Q: The target is a bacterial Hpt domain-containing protein.

Target sequence: MGTTLDEDITAREAQSTDRPVDLAHLARQTMGSRELEREVLHLFLRQTARVMPRFADPSADRVLLAHILLGSARGIGARQVAAAAERLEQVARVNPRAIERELDDLAEAIETTNSFIRTLVAA

Starting binder sequence: DDDDEDDDEISEEEREIIALFEILYPLLRGLGNEEDAEKIFRIIRRFTNGHSEEAIRRFLRAFRASQ

Here is the predicted structure of the unmutated complex.
């Protein structure tokens, strides 16, 4: 369990989970390198910009597209995007034509997350 | 077909390449891997400090084969 009974640790974890990106997770994945964090976040911005429009193509593999976003979001600690991508993947496996709500949820999570990311990489 | 895994030892540098690969791999699946293969190579080389170009290219080949 990531939480301890220490209130200070719990407060830091709660503060971290309020952000669209779990910065502690990202720091661990990038070995504390701020430069690498920036590169990874730029890649995420590019990936979401390239992948999200592909959902509009009725011939696209929507399960694969959702799975790609799920992996990327988990990798950088974008938990809301990961949750939305996972739900979209699950629905697309059952009926790829009935994904409108889940795609809207995913787009909203991505917009929130990417707005936050842009403030990090601009700084 | 026996690789360096028979040594039972993964160096800190190899752990760094593996960790970088794990976060970079899903990001590249959505970008058309060819565009960013060189970028991954530069990132890994830059942040692992000391891995040979050959070792890094071996990981990138494995990445592409897993497509």
């Amino acid at each position: 369990m990531g939480t301890t009974l220490d209130e200070d640790i719990t407060a830091r974890e709660a503060q971290s989970t309020d952000r669209p990106v779990d910065l502690a997770h990202l720091a661990r994945q990038t070995m504390g390198s701020r430069e690498l964090e920036r590169e990874v976040l730029h890649l995420f911005l590019r990936q979401t910009a390239r992948v999200m429009p592909r959902f509009a193509d009725p011939s696209a593999d929507r399960v694969l597209l959702a799975h790609i976003l799920l992996g990327s979001a988990r990798g950088i600690g974008a938990r809301q995007v990961a949750a939305a991508a996972e739900r979209l993947e699950q629905v697309a496996r059952v009926n790829p034509r009935a994904i409108e709500r889940e795609l809207d949820d995913l787009a909203e999570a991505i917009e929130t997350t990417n707005s936050f990311i842009r403030t990090l990489v601009a700084a | 077909d026996d690789d360096d895994e028979d040594d039972d030892e993964i160096s800190e540098e190899e752990r760094e390449i593996i960790a970088l690969f794990e976060i970079l791999y899903p990001l590249l699946r959505g970008l058309g891997n060819e565009e960013d293969a060189e970028k991954i190579f530069r990132i890994i080389r830059r942040f692992t400090n000391g891995h040979s170009e050959e070792a890094i290219r071996r990981f990138l080949r494995a990445f592409r084969a897993s497509q």

A: Every structure and binding outcome discussed here is a computational prediction, not a measurement.

Q: What does E to D at position 16 of the binder do?

A: The design ranks about the same as the starting binder, which remains the reference. Both glutamate and the shorter aspartate rest against target M31 from the binder's second helix, so that contact seems not to need the extra length.

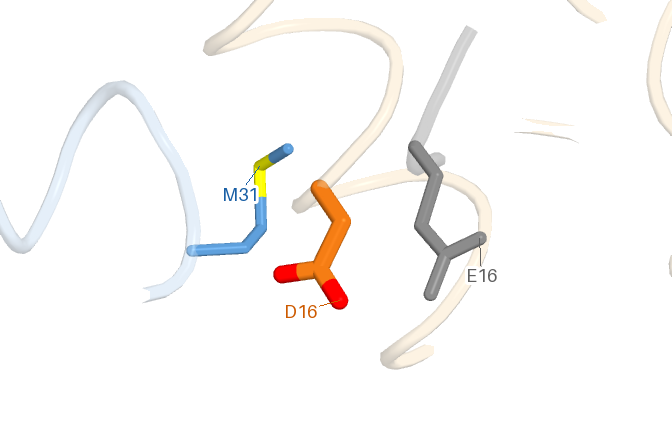
E to D at position 16 beside target M31, with the old side chain gray, the new one orange and the target blue. In every panel, a dashed line is a polar contact in that particular model; the discussion ignores those that don't recur across predictions.

Q: What about P to T at position 26?

A: Predicted binding is weaker. Binder P26, late in helix 2, lies against target G71 and S72, and its backbone hydrogen-bonds to target Q47 and S72. With threonine the binder cannot be placed reliably. A side chain that branches so near the backbone may suit this close approach poorly.

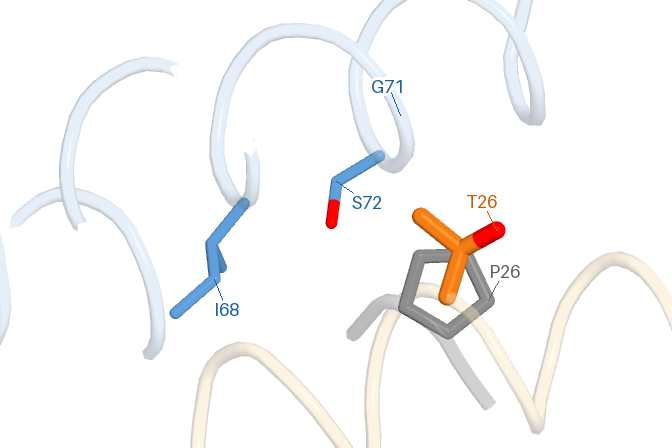
P to T at position 26, with target I68, G71 and S72.

Q: And L to G at position 24?

A: It ranks worse. Binder L24 only grazes target V40 and L43, yet the glycine design has no dependable binding geometry. Glycine removes the hydrophobic side chain and tends to loosen helices, so the cost may lie within helix 2 itself.

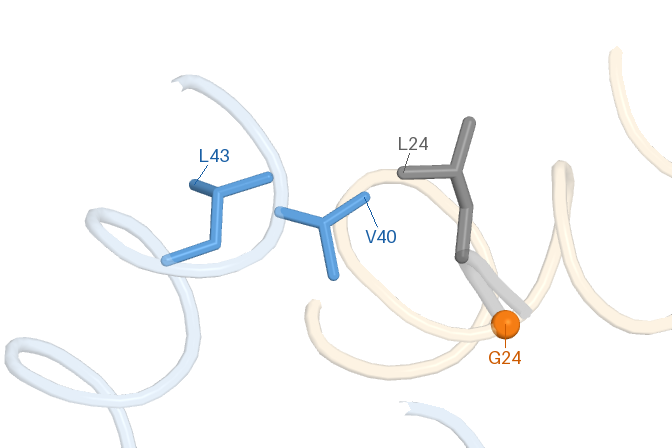
L to G at position 24, with target V40 and L43.

Q: How does D to H at position 36 fare?

A: The ranking is essentially unchanged, and the reference keeps aspartate. Binder D36, in helix 3, forms a salt bridge with target R46. Histidine finds no lasting partner, while binder L27 gains a contact with target V40. Either the bridge contributes little or the new contact offsets its loss.

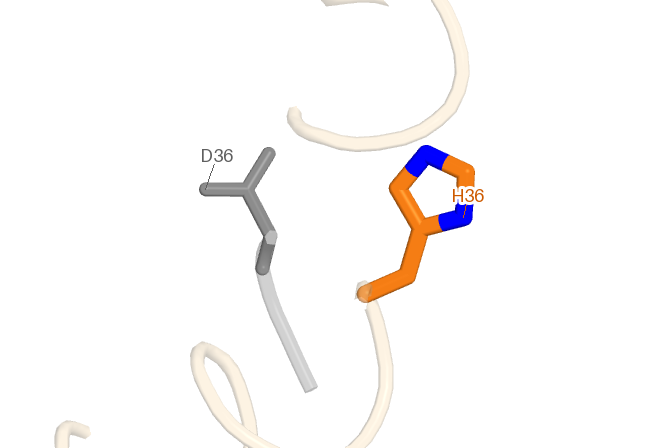
D to H at position 36, with the old binder laid onto the new pose.

Q: What happens with L to A at position 24?

A: This design ranks worse. Leucine's light contacts with target V40 and L43 give way to an uncertain pose. Alanine favors helices, so glycine's flexibility is probably not the whole explanation at this position, and leucine's bulk seems to matter.

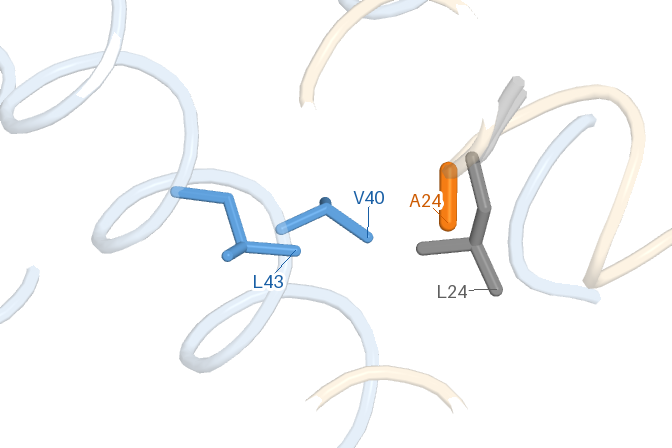
L to A at position 24, with target V40 and L43.

Q: What does G to N at position 30 do?

A: It weakens predicted binding. Binder G30 sits in the loop after helix 2, just brushing target Q47, R50, V51 and I68. The asparagine design has no trustworthy placement, so the contacts leave the loss unexplained.

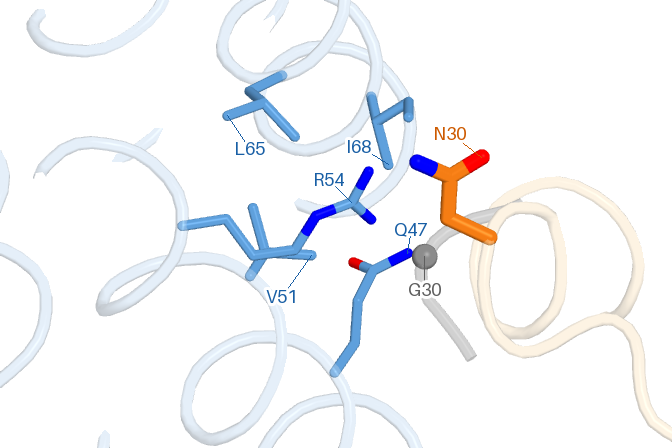
G to N at position 30, with target Q47, V51, R54, L65 and I68.

Q: Suppose L to Q at position 27 comes with I to L at position 43?

A: The pair ranks worse. Binder L27 nestles against target L43, F44 and S72, with a backbone hydrogen bond to that serine, while binder I43 in helix 3 meets target E39. Neither replacement can be located with confidence. A polar amide on that largely hydrophobic patch is a plausible cause, but the substitutions are not separated.

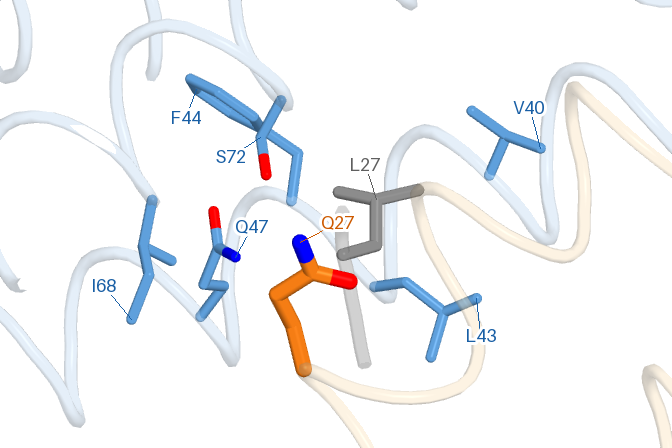
L to Q at position 27, laid onto the earlier design's pose, near target V40, L43, F44 and S72.

Q: And L to A at position 20 with L to S at position 27?

A: Binding is predicted to be weaker. In the reference, binder L20 covers target M31, and binder L27 covers target L43 and F44. Both substitutions strip hydrophobic surface from helix 2, which may be why no convincing complex emerges. Either could be responsible.

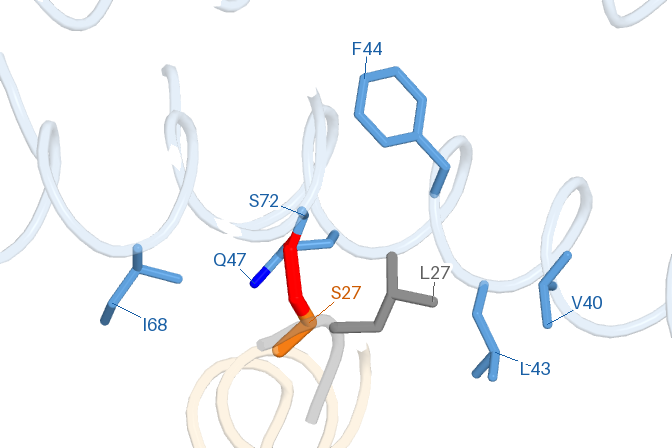
L to S at position 27, near target V40, L43, F44 and S72.

Q: What about I to M at position 23 with R to Q at position 29?

A: This design ranks better and becomes the reference. Binder M23 keeps isoleucine's contacts with target Q29, V40 and G75, and the new loop glutamine meets target I68 as arginine did. Elsewhere, binder L28 and D36 now lean on target L43, and binder I40 on target E39. Binder L20 loses target M31, and binder F47 loses target E35 and L36. Flexible methionine may let the helices settle differently, though neither substitution can be credited alone.

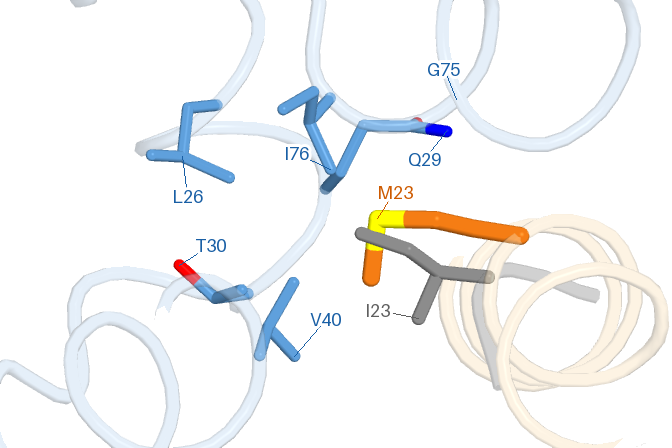
I to M at position 23, near target Q29, T30, V40, G75 and I76.

Q: How does L to A at position 20 do by itself?

A: It ranks worse than the new reference. There, binder L20 lies against target L36, whereas with alanine the binding arrangement is unresolved. A methyl group is probably too short to reach that hydrophobic surface.

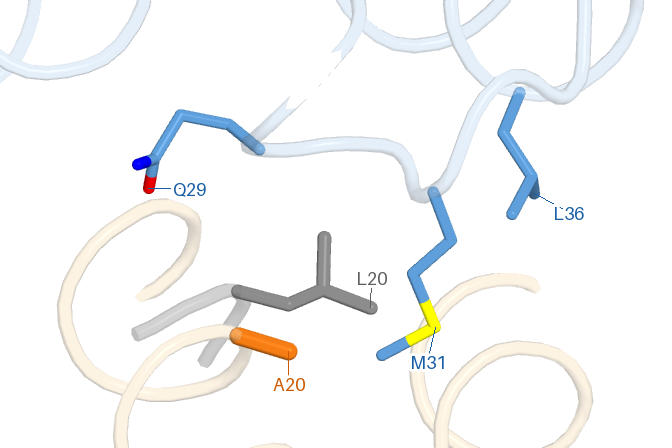
L to A at position 20, with target Q29, M31 and L36.

Q: What of L to M at position 24 plus L to H at position 27?

A: Predicted binding is far weaker. Binder L24 skims target V40 and L43, and binder L27 sits against target L43, F44 and S72, but the new design has no reliable pose. Histidine's polar ring may fit that patch badly, and methionine could add to the cost.

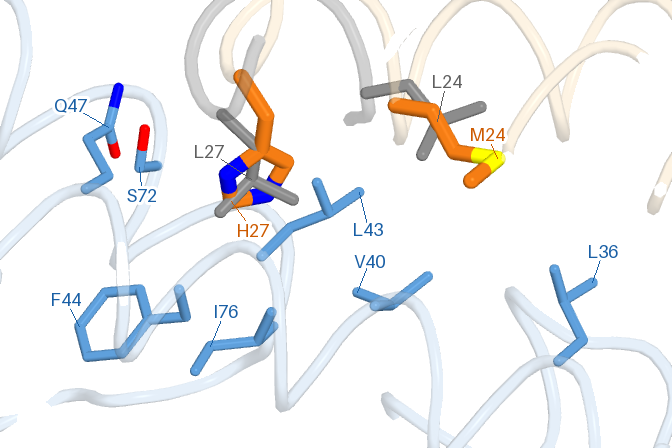
L to M at position 24 and L to H at position 27, near target V40, L43, F44 and S72.

Q: And L to K at position 28 with N to Q at position 33?

A: Together they rank worse. Binder L28 contacts target L43, while lysine holds no steady contact. In the loop, position 33 trades a faint touch on target R46 for one on target R50. Binder D36 and I40 lose their packing against target L43 and E39, and binder K39 approaches the similarly charged target R46. New contacts, including a salt bridge from binder R46 to target E39, apparently do not compensate.

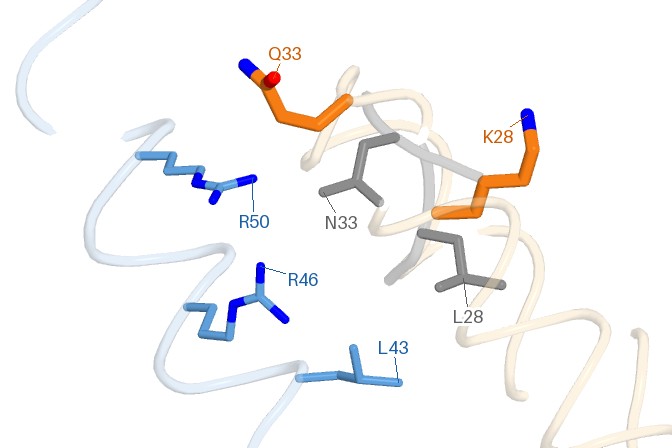
L to K at position 28 and N to Q at position 33, with target L43, R46 and R50.

Q: What follows from A to L at position 19 and L to Y at position 24?

A: Weaker predicted binding. Binder A19 only just reaches target Q29, as binder L24 does target V40 and L43. With both enlarged, the binder's placement is uncertain. Crowding is possible, but the contacts cannot show it.

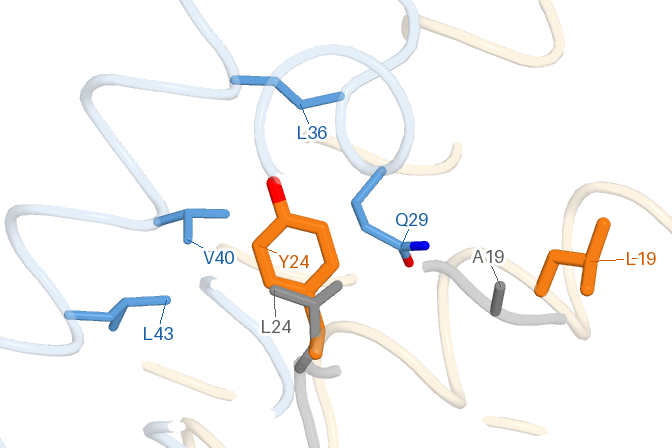
A to L at position 19 and L to Y at position 24, with target Q29, L36, V40 and L43.

Q: How about L to S at position 24?

A: The design ranks far worse. Small, polar serine replaces the leucine near target V40 and L43, and no dependable complex results. Along with glycine and alanine, this suggests that binder L24 matters more than its slight contacts imply, perhaps by supporting the binder's fold.

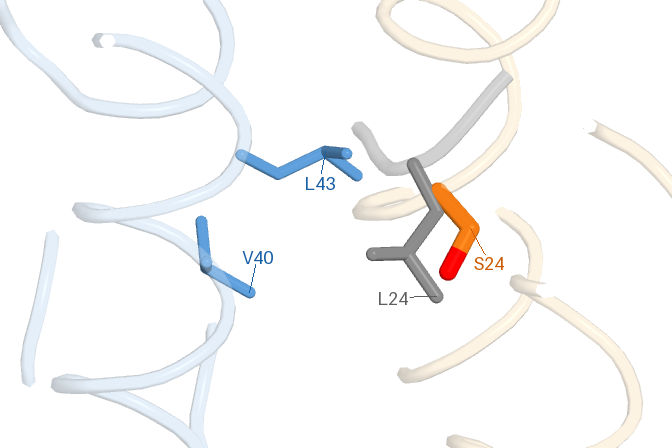
L to S at position 24, with target V40 and L43.

Q: What does F to N at position 47 do?

A: Predicted binding is far stronger, making this the reference. Binder F47, in helix 3, presses against target M31 and S33, whereas asparagine only skims target S33, E35 and L36. Meanwhile, binder L31 gains a backbone hydrogen bond with target R50. Removing a bulky ring from this partly polar edge may let the binder seat better, though the local contacts alone do not explain so large a gain.

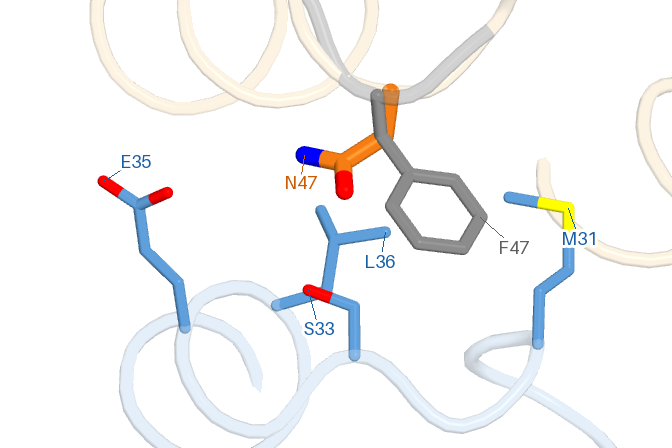
F to N at position 47, with target M31, S33, E35 and L36.

Q: And L to Y at position 20 with L to R at position 27?

A: That combination ranks far worse. In the reference, binder L20 lightly touches target Q29, M31 and L36, and binder L27 lies on target F44 and S72. The new design cannot be positioned confidently. Burying arginine's charge beside a phenylalanine is a likely penalty, although tyrosine's share is unknown.

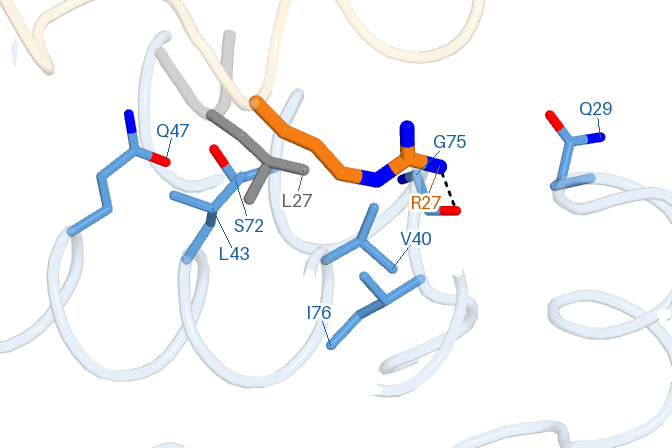
L to R at position 27, near target V40, L43, Q47, S72 and I76.

Q: What about P to A at position 26 with G to E at position 30?

A: It ranks better, and both substitutions enter the reference. Binder A26 retains the backbone hydrogen bonds to target Q47 and S72 and still meets target G71. Where glycine hardly reached the target, binder E30 lies along target V51 and I68 and forms a salt bridge with target R54. Binder L20 gains target M31 and L36, and binder M23 gains target I76, while binder E16 slips from target M31 and binder L27 loses its hydrogen bond to target S72. Glutamate's reach and charge, which asparagine lacks, may explain the gain, but alanine could contribute too.

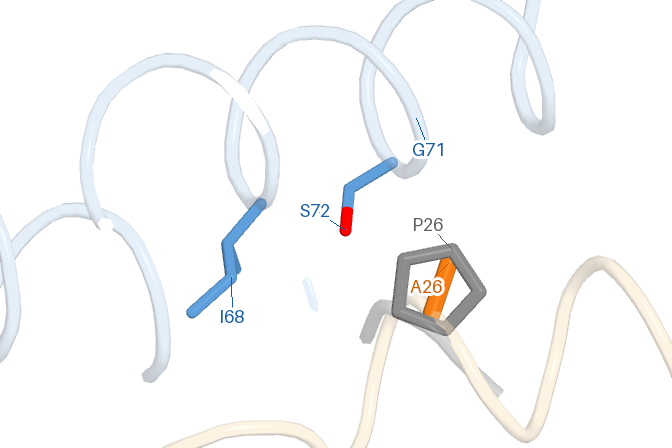
P to A at position 26, with target I68, G71 and S72.

Q: How does L to V at position 31 compare?

A: It ranks about level, so leucine stays. Binder L31, in the loop, contacts target L43, R46 and Q47 and has a backbone hydrogen bond with target R50. Valine rests against target Q47 and R50, and binder L27 regains its hydrogen bond to target S72. The changes may roughly cancel.

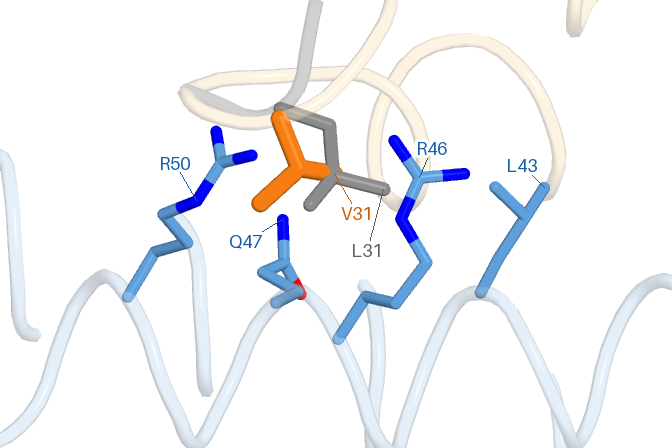
L to V at position 31, with target L43, R46, Q47 and R50.

Q: And E to K at position 16 with A to P at position 19?

A: Predicted binding is much the same, and neither substitution is kept. Binder E16 grazes target M31, while lysine has no steady partner. Proline brushes target Q29 just as alanine does. Tolerating both a charge reversal and a helix breaker suggests that this stretch contributes little to the interface.

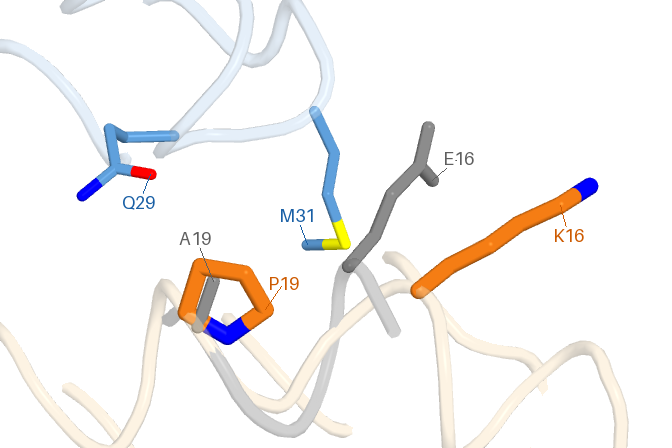
E to K at position 16 and A to P at position 19, with target Q29 and M31.

Q: Which design ranks best overall?

A: The one combining I to M at position 23, P to A at position 26, R to Q at position 29, G to E at position 30 and F to N at position 47. It ranks far better than the start, and its interface is predicted with confidence.

Its sequence is: DDDDEDDDEISEEEREIIALFEMLYALLQELGNEEDAEKIFRIIRRNTNGHSEEAIRRFLRAFRASQ

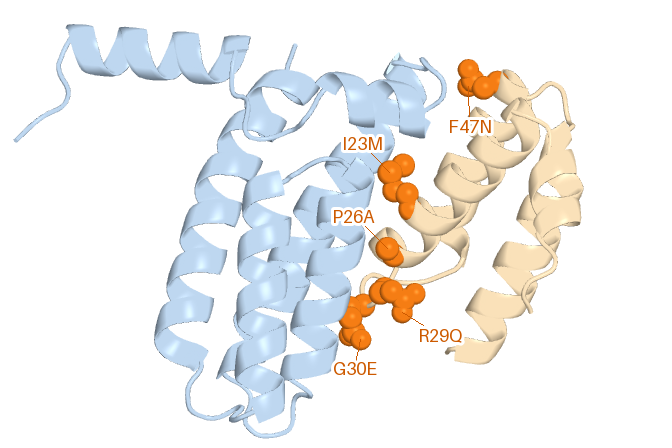
The final complex, with the target pale blue, the binder pale orange and side chains that differ from the start as orange spheres.

Q: What does this target want from a binder?

A: The predictions favor a hydrophobic face on helix 2. Binder L27 lies against target V40, L43, F44 and I76, flanked by binder M23 near target G75, binder L20 on target M31 and L36, and binder L28 on target L43. Leucine is also favored at position 24 despite its scant contact.

Around the loop, they favor alanine at position 26, with its backbone bonded to target Q47 and S72, paired with glutamate at position 30 reaching target R54. Leucine or valine serves at position 31. On helix 3, asparagine is much preferred to phenylalanine at position 47. Binder I40, I43 and I44 add packing, and binder D36, K39 and R46 form salt bridges with target R46, E39 and E35 respectively, though the aspartate appears replaceable.

The predictions disfavor shrinking binder L20 or L24, threonine at position 26 and asparagine at position 30. Polar or charged residues at positions 27 and 28 also look best avoided, though that evidence comes only from paired substitutions.